Mutating a nanobody against a CENP-V/GFA domain-containing protein

The target is a CENP-V/GFA domain-containing protein from unclassified Acidobacteriota.

Target sequence: MTVSKQTRHEGSCLCGCVRFRVEGPVGNMSSCHCTDCRKNSGAAFVTYVEAPKRAFAYVKGADLIQTHRAESGTTRAFCRTCGSTLACYVDSDDLIEIAAATLDTPIDLRPEYHIYVRSKVPWFDIQDGKPQHRTTSSAGS

Starting nanobody binder, numbered sequentially along the chain: EVQLVESGGGLVQAGGSLRLSCVASGITISNAYLAWYRQPPGNERDWVATIDGDGTLYADSVKGRFTVSRDNAKNTLYLQMNSLEPEDTATYYCWDLFRNIWGQGTLVTVSS

Folding the sequences together gives this model.
């Protein structure tokens, strides 16, 4: 699993009122095509990086964070002022998935694979040559 | 149901100390990602400190003066505040970061 070289990462929502920080590296960069990600973002897919939950903190605007728990069990945290979704996670895991495009710190990572390609929109073609998994990378597609 | 209840706030003179408590119910604090935040009058809630397993992260404004600890047997998170300054006047909140559950807060007033 490729991890970033930076020892601290910062990010923010569209309006700038929520700011977060990750102490240490981020990694396992991937693009998710699942229906929940598409409906939440309005985009063909969402690209994430991972970090330990213990490394993550909201440093400004924590009281502007709202959450939505999908039927799948995934919780998405977003700024209630501007609607930006910053991260998603499940209760049973010690990892947080950060929407990679909300990072302000430059990172030296590239998306390594696509997940939930069975739910990919028909009008977008994946042409980056990266592995495509029907569901998750651990399920072997 | 998860609840967080802060206590220990009050009026203290500059240079003094207070210890805040956050008692959790419905969760086990050793399995939770808890943090202290504070809201000065008329301002946003600012991050103070986060506990992460064996260590803590502190905001620069409180480093060396504030210490977070926990007592797993009492299911309680503590904030020890030393060398208090008038700028530390705020309502202090305990937050379960990933469940997005706030306590009701406890007011700390630091007089000059």
């Amino acid at each position: 699993m490729t991890v970033s070289k930076q020892t601290r990462h910062e990010g923010s929502c569209l309006c700038g009122c929520v700011r977060f920080r990750v102490e240490g590296p981020v990694g396992n960069m991937s693009s998710c095509h699942c229906t929940d990600c598409r409906k939440n973002s309005g985009a063909a897919f969402v690209t994430y990086v991972e970090a330990p939950k213990r490394a993550f903190a909201y440093v400004k605007g924590a009281d502007l964070i709202q959450t939505h728990r999908a039927e799948s069990g995934t919780t998405r945290a977003f700024c209630r002022t501007c609607g930006s979704t910053l991260a998603c996670y499940v209760d049973s895991d010690d990892l947080i998935e950060i929407a990679a495009a909300t990072l302000d710190t430059p990172i030296d990572l590239r998306p390594e694979y696509h997940i939930y390609v069975r739910s990919k929109v028909p009008w977008f073609d994946i042409q980056d040559g990266k592995p495509q998994h029907r569901t998750t990378s651990s399920a072997g597609s | 149901e998860v609840q967080l209840v802060e206590s220990g706030g009050g009026l203290v003179q500059a240079g003094g100390s207070l210890r805040l408590s956050c008692v959790a119910s419905g969760i086990t604090i050793s399995n939770a990602y808890l943090a202290w935040y504070r809201q000065p009058p008329g301002n946003e809630r600012d991050w103070v400190a986060t506990i992460d397993g064996d260590g803590t992260l502190y905001a620069d404004s409180v480093k060396g003066r504030f210490t977070v600890s926990r007592d797993n047997a009492k299911n309680t998170l503590y904030l020890q505040m030393n060398s208090l300054e008038p700028e530390d006047t705020a309502t202090y909140y305990c937050w379960d970061l990933f469940r997005n559950i706030w306590g009701q807060g406890t007011l700390v007033t630091v007089s000059s």

All structures and binding effects here are computed rather than measured, and could be mistaken.

Q: Would Asp52Ser, in the binder's CDR2, change how strongly the starting design binds?

A: Yes, it is predicted to bind more strongly. Asp52 rests against target Arg54, whereas serine only grazes it. No contact is gained, so the contacts do not explain the improvement. The mutant becomes the template, the best design so far, on which the next trial builds.

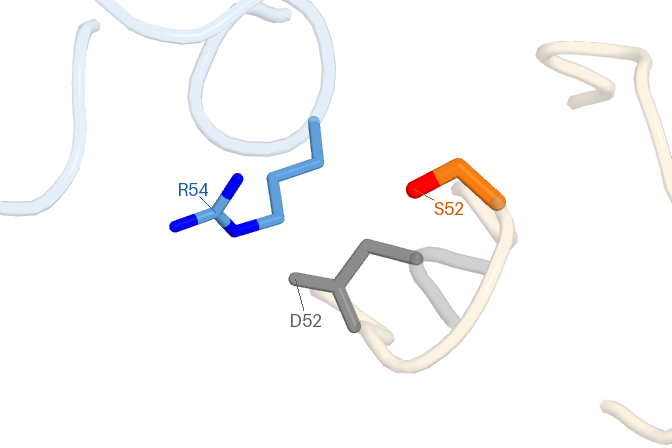
Asp52Ser beside target Arg54, with the old side chain gray, the new one orange and the target blue. Each close-up shows one of several predicted models, with close polar atoms joined by dashes; the description keeps to bonds found in a majority of the models.

Q: Is Tyr33Trp + Leu97Gln + Phe98Tyr a gain-of-affinity combination?

A: Yes, predicted affinity improves. In CDR1, Tyr33 touches target Lys53 and Arg54 and hydrogen-bonds to Asp94. The larger tryptophan instead bonds to the target's Lys53 backbone and lies against Lys53, Phe56, Tyr89 and Ile96, a largely hydrophobic patch suited to a broad ring. In CDR3, Gln97 keeps leucine's contact with target Tyr58. Tyr98 shifts away from target Lys53 and Ile96 and hydrogen-bonds to Arg69 and the Gly73 backbone, while binder Arg99 gains a salt bridge to target Asp91. No mutation can take sole credit, and all three enter the template.

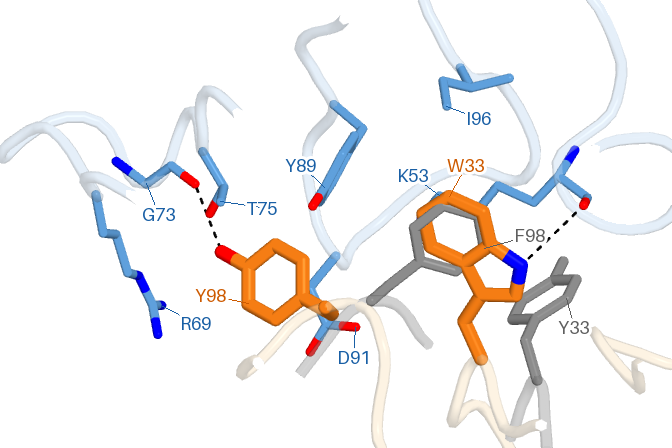
Phe98Tyr and Tyr33Trp with target residues including Lys53, Arg69, Gly73, Tyr89 and Ile96.

Q: What does Thr28Asn, in CDR1, do to affinity?

A: Nothing meaningful; predicted affinity holds steady. Neither small polar side chain makes lasting contact with the target. The template keeps threonine.

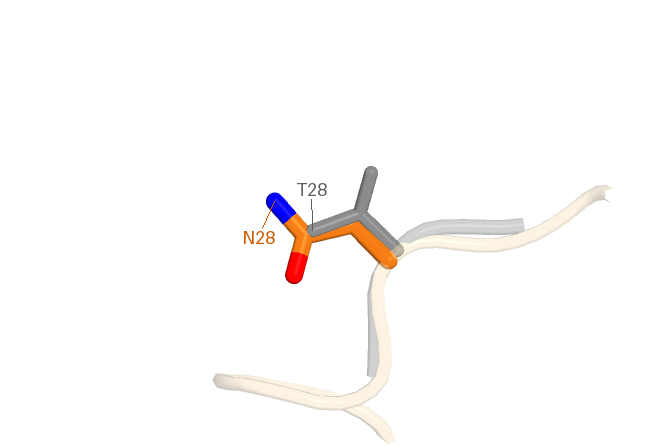
Thr28Asn, with no target residue near enough to draw.

Q: Is Leu57Gly, in CDR2, likely to hurt the interaction?

A: No, the predicted interaction stays about the same. Leucine sits against target Glu23 and Ala55, while glycine merely brushes Arg54. Binder Trp47 and Gln97 also lose their contacts with target Val59 and Tyr58, respectively. These contacts seem dispensable, but with no gain the template keeps leucine.

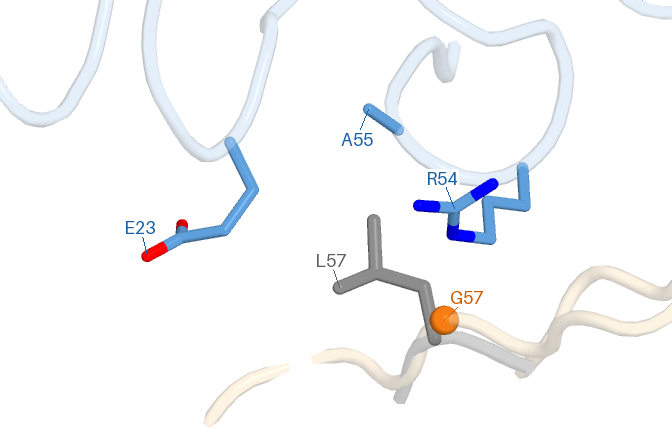
Leu57Gly near target Glu23, Arg54 and Ala55.

Q: True or false: Ser52Asp would favor binding relative to the template.

A: False; predicted binding is essentially unaffected. Both residues lie against target Lys53 and Arg54, and the negative charge brings no salt bridge. Serine's earlier advantage apparently depends on its surroundings, which have since changed. Ser52 stays.

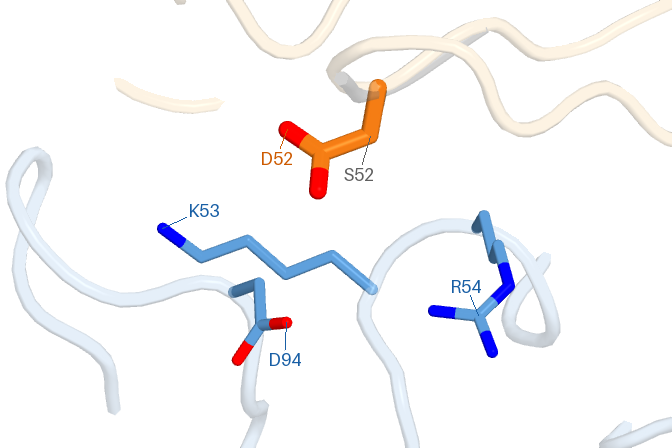
Ser52Asp with target Lys53, Arg54 and Asp94.

Q: Would Ser52Pro leave the binder binding any differently?

A: Yes, far more weakly, by prediction. Proline keeps contact with target Arg54 but loses Lys53. Binder Trp33 loses its bond to the target's Lys53 backbone, and binder Tyr98 loses its packing on target Arg69 and its bond to Gly73. Proline restricts the backbone and lacks an amide hydrogen, so it may distort CDR2 and unsettle its neighbors. The mutation is dropped.

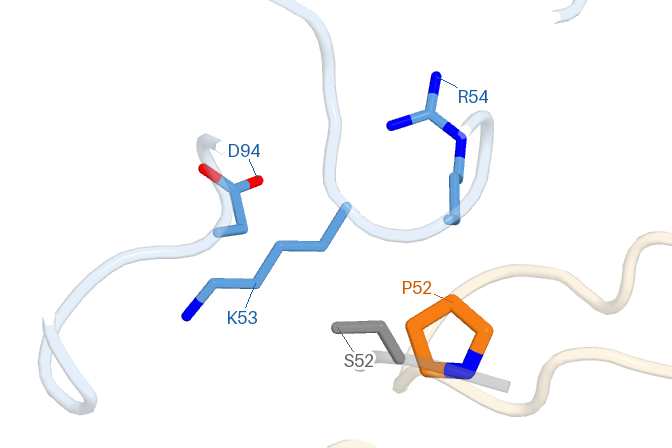
Ser52Pro with target Lys53, Arg54 and Asp94.

Q: Does Ser52Gly + Gly55Tyr + Asn100Ser bring a gain in affinity?

A: No, it sharply reduces predicted affinity. In CDR2, Gly52 has no steady contact, while Tyr55 settles against target Arg54. In CDR3, Asn100 bonds to the target's Ile65 backbone and touches Thr67, but serine here only skims both. Binder Trp33 moves toward target Arg54, giving up Phe56, Tyr89 and its bond to Lys53. That displacement may be the cost, though no single mutation can be blamed. The template stands.

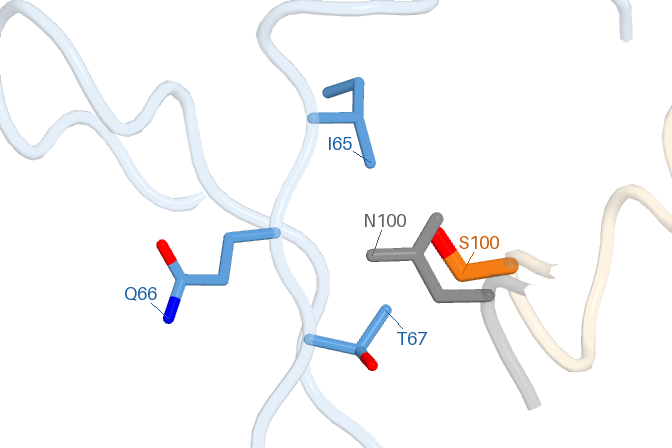
Asn100Ser beside target Ile65, Gln66 and Thr67.

Q: How does Tyr98Phe affect affinity?

A: Predicted affinity hardly moves. Removing the hydroxyl costs the bonds to target Arg69 and Gly73, yet the ring still lies against Tyr89, Val90 and Asp91. This suggests the ring matters more than those bonds. Tyr98 remains.

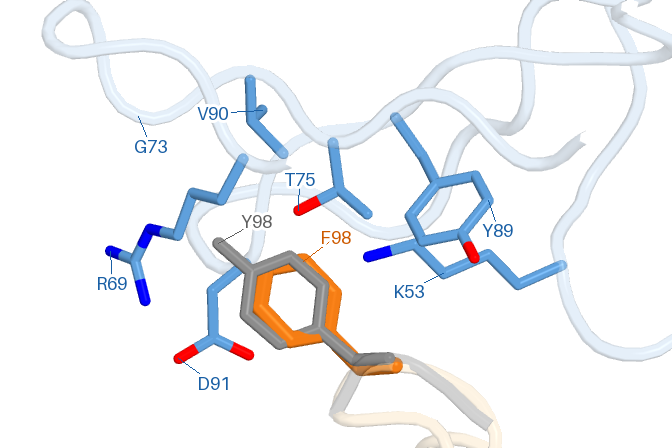
Tyr98Phe among target Arg69, Gly73, Tyr89, Val90 and Asp91.

Q: Should we expect Gly55Phe + Leu57Ser + Tyr98Phe to hurt the interaction?

A: Yes, it is predicted to hurt. Phe55 leans on target Arg54, and Ser57 trades leucine's packing for a bond to that arginine's backbone. Binder Ser52 loses contact with target Lys53 and Arg54. Since Tyr98Phe alone is neutral and makes the same contacts here, suspicion falls on the CDR2 pair, perhaps on a ring replacing flexible Gly55. None is kept.

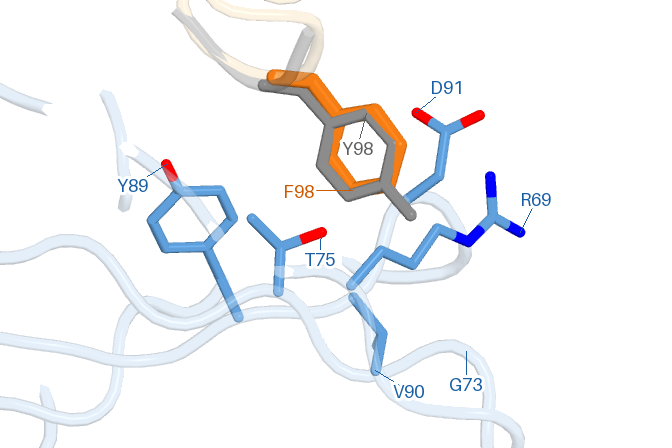
Tyr98Phe with target residues including Arg69, Tyr89, Val90 and Asp91.

Q: True or false: Leu57Tyr + Tyr98Gln + Asn100Asp would favor binding.

A: False; it is predicted to disfavor binding heavily. Tyr57 keeps target Glu23 but loses Ala55. Gln98 touches only target Asp91, abandoning the packing on Tyr89 and Val90. Asp100 bonds to target Thr67 instead of the Ile65 backbone, whose carbonyl an aspartate would not suit. A new salt bridge from binder Asp60 to target Arg21 does not compensate. Losing the ring at 98 is a plausible cause, but is not isolated. The template is unchanged.

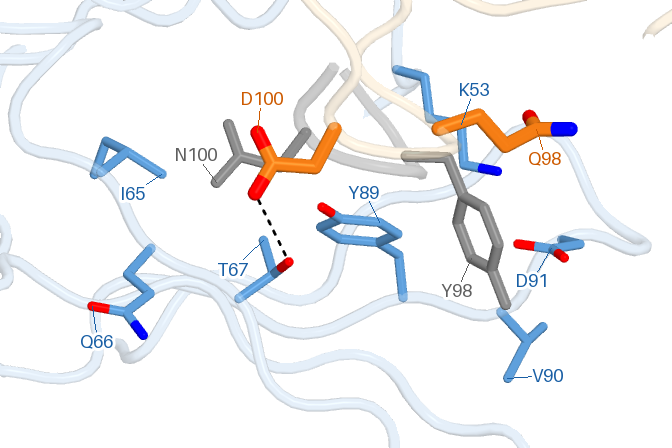
Tyr98Gln and Asn100Asp with target residues including Ile65, Thr67, Tyr89 and Asp91.

Q: Would Arg99Leu, in CDR3, make any difference to binding?

A: No, essentially none is predicted. The salt bridge to target Asp91 disappears, and leucine only grazes target Arg69. Salt bridges can contribute little when water serves both charges nearly as well, which may apply here. The template keeps arginine.

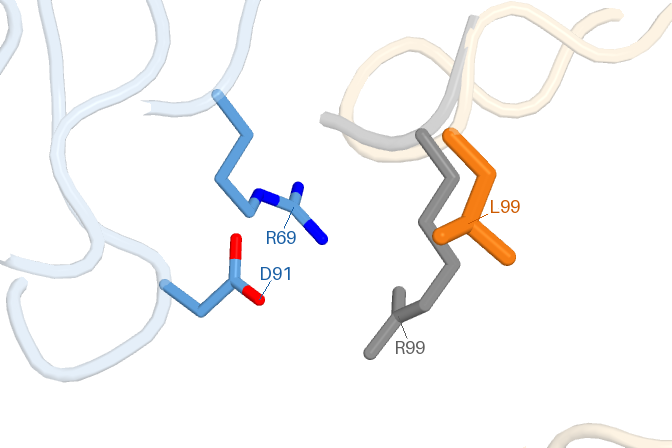
Arg99Leu near target Arg69 and Asp91.

Q: Is Trp33Glu a gain-of-affinity mutation?

A: No, it reduces predicted affinity. Glutamate might seem a match for target Lys53 and Arg54, but it scarcely reaches either. The backbone bond and the packing on target Phe56, Tyr89 and Ile96 vanish, and binder Tyr98 shifts from target Arg69 toward Lys53. This isolated mutation suggests that covering the patch matters more than matching nearby charges. Trp33 stays.

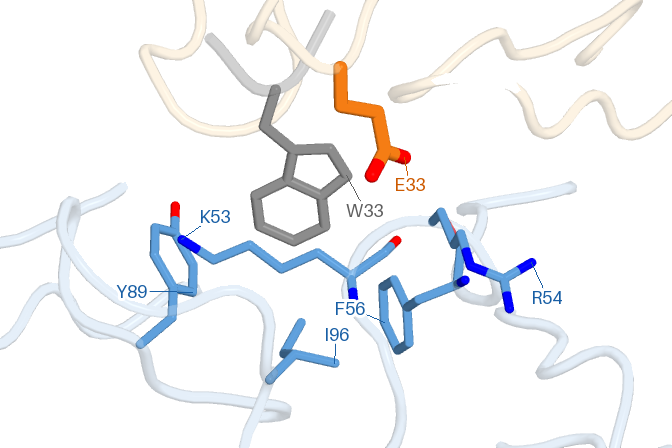
Trp33Glu with target Lys53, Arg54, Phe56, Tyr89 and Ile96.

Q: What does Trp33Tyr + Gln97Phe + Tyr98Phe do to affinity?

A: It lowers predicted affinity greatly. Tyr33 touches target Lys53 and bonds to the Phe56 backbone, but no longer covers Tyr89 or Ile96. Phe97 reaches target Phe56, Tyr58 and Tyr89, and Phe98 sits against Lys53 and Tyr89. Binder Trp95 loses target Ala62, and the Arg99 salt bridge breaks. With Tyr98Phe neutral alone, the smaller ring at 33 or the bulk at 97 may be responsible. All three are discarded.

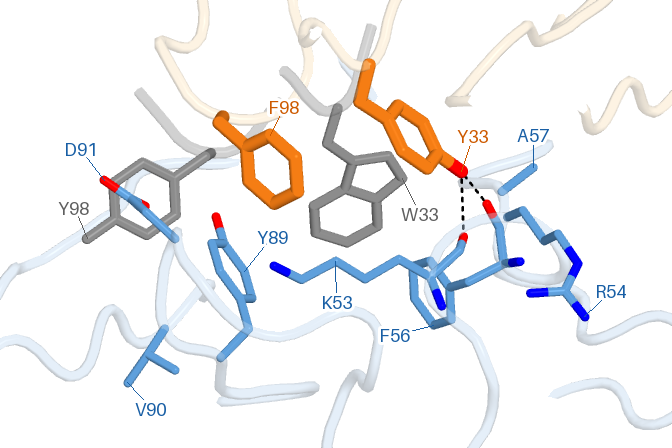
Tyr98Phe and Trp33Tyr with target residues including Lys53, Phe56, Tyr89 and Asp91.

Q: Is Leu57Phe likely to harm the interaction?

A: Yes, the predicted interaction weakens. The ring keeps target Glu23 but loses Ala55, and binder Trp47 and Gln97 let go of target Val59 and Tyr58. Glycine loses those same contacts without penalty, so the likelier problem is fitting a rigid, bulky ring here. Leucine is retained.

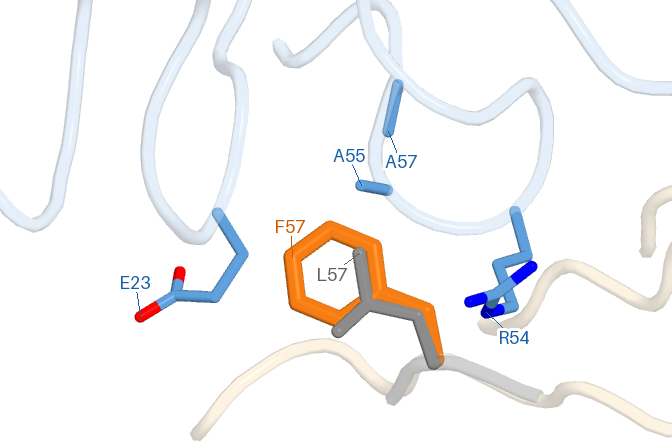
Leu57Phe near target Glu23, Arg54, Ala55 and Ala57.

Q: True or false: Asn100Ser on its own would favor binding.

A: False; predicted binding is about the same. This time serine preserves the bond to the target's Ile65 backbone, as a small hydrogen-bond donor can. Binder Tyr98 exchanges its bonds to target Arg69 and Gly73 for bonds to Tyr89 and Asp91. The earlier loss with Ser52Gly + Gly55Tyr + Asn100Ser therefore probably involves the CDR2 mutations. Asn100 stays.

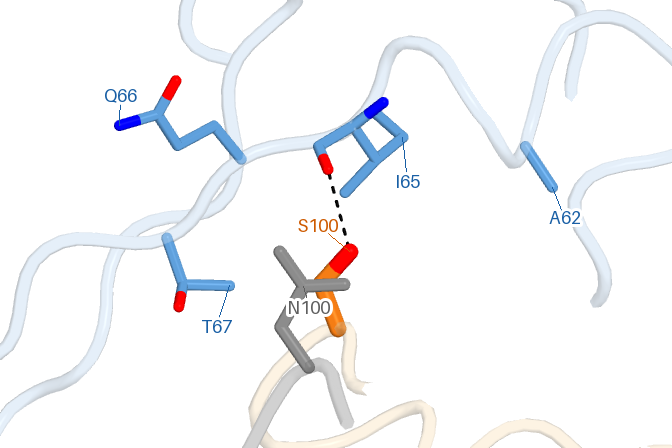
Asn100Ser with target Ala62, Ile65, Gln66 and Thr67.

Q: Would Arg99Gly leave the binder binding any differently?

A: Yes, more strongly, by prediction. Glycine gives up the salt bridge to target Asp91 and makes no steady contact, and binder Tyr98 releases target Arg69 and Gly73. The gains lie in the binder's framework: Tyr37 packs against target Tyr58, Trp47 forms a backbone-to-backbone bond with target Val59, and Asp60 pairs with target Arg21. Leucine also removes the charge, without benefit, so glycine's small size or flexibility may be what lets the binder settle more closely. The mutation joins the template.

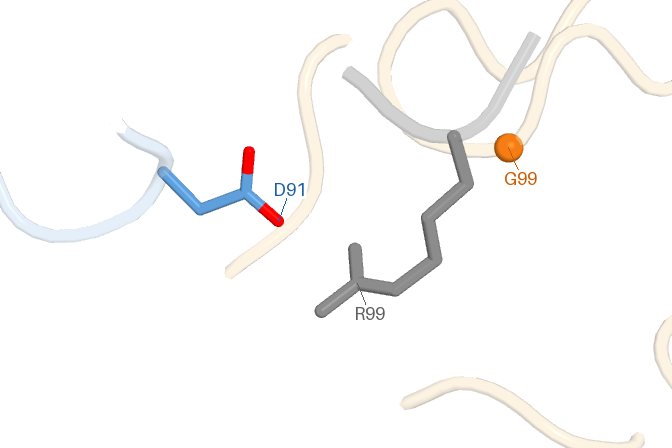
Arg99Gly beside target Asp91.

The best design overall carries Tyr33Trp + Asp52Ser + Leu97Gln + Phe98Tyr + Arg99Gly. It is predicted to bind far better than the starting design, with a confidently modelled interface.

Final sequence: EVQLVESGGGLVQAGGSLRLSCVASGITISNAWLAWYRQPPGNERDWVATISGDGTLYADSVKGRFTVSRDNAKNTLYLQMNSLEPEDTATYYCWDQYGNIWGQGTLVTVSS

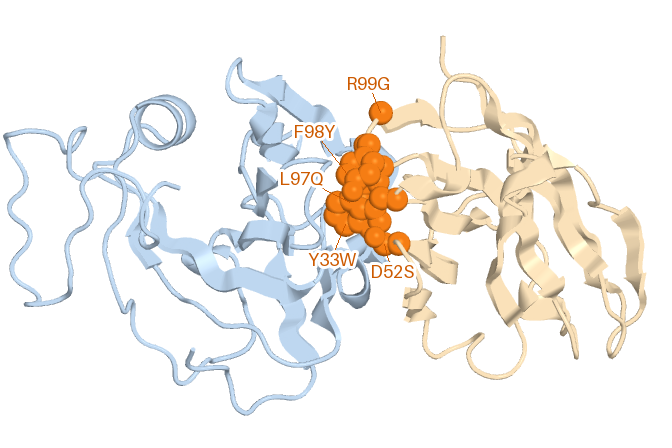
The final complex, with the target pale blue, the binder pale orange and side chains that differ from the start as orange spheres.

So what does this target want? The predictions favor tryptophan at binder position 33, covering target Phe56, Tyr89 and Ile96 and bonding to the Lys53 backbone. They favor an aromatic ring at 98 against target Tyr89 and Asp91, with the hydroxyl apparently optional. Glycine is preferred at 99, and a small donor at 100 suits the target's Ile65 backbone. Position 52 accepts serine or aspartate, and 57 leucine or glycine.

Other modelled contacts are never tested singly. Binder Tyr37, Trp47, Trp95, Gln97 and Trp102 line the target stretch from Ala57 to Asp63. Binder Asp46 pairs with target Lys60, and binder Asp60 with target Arg8 and Arg21.

The predictions disfavor proline at 52, glutamate at 33 and phenylalanine at 57. Rings at 55 or 97 and glutamine at 98 are also suspect, although they appear only in combinations.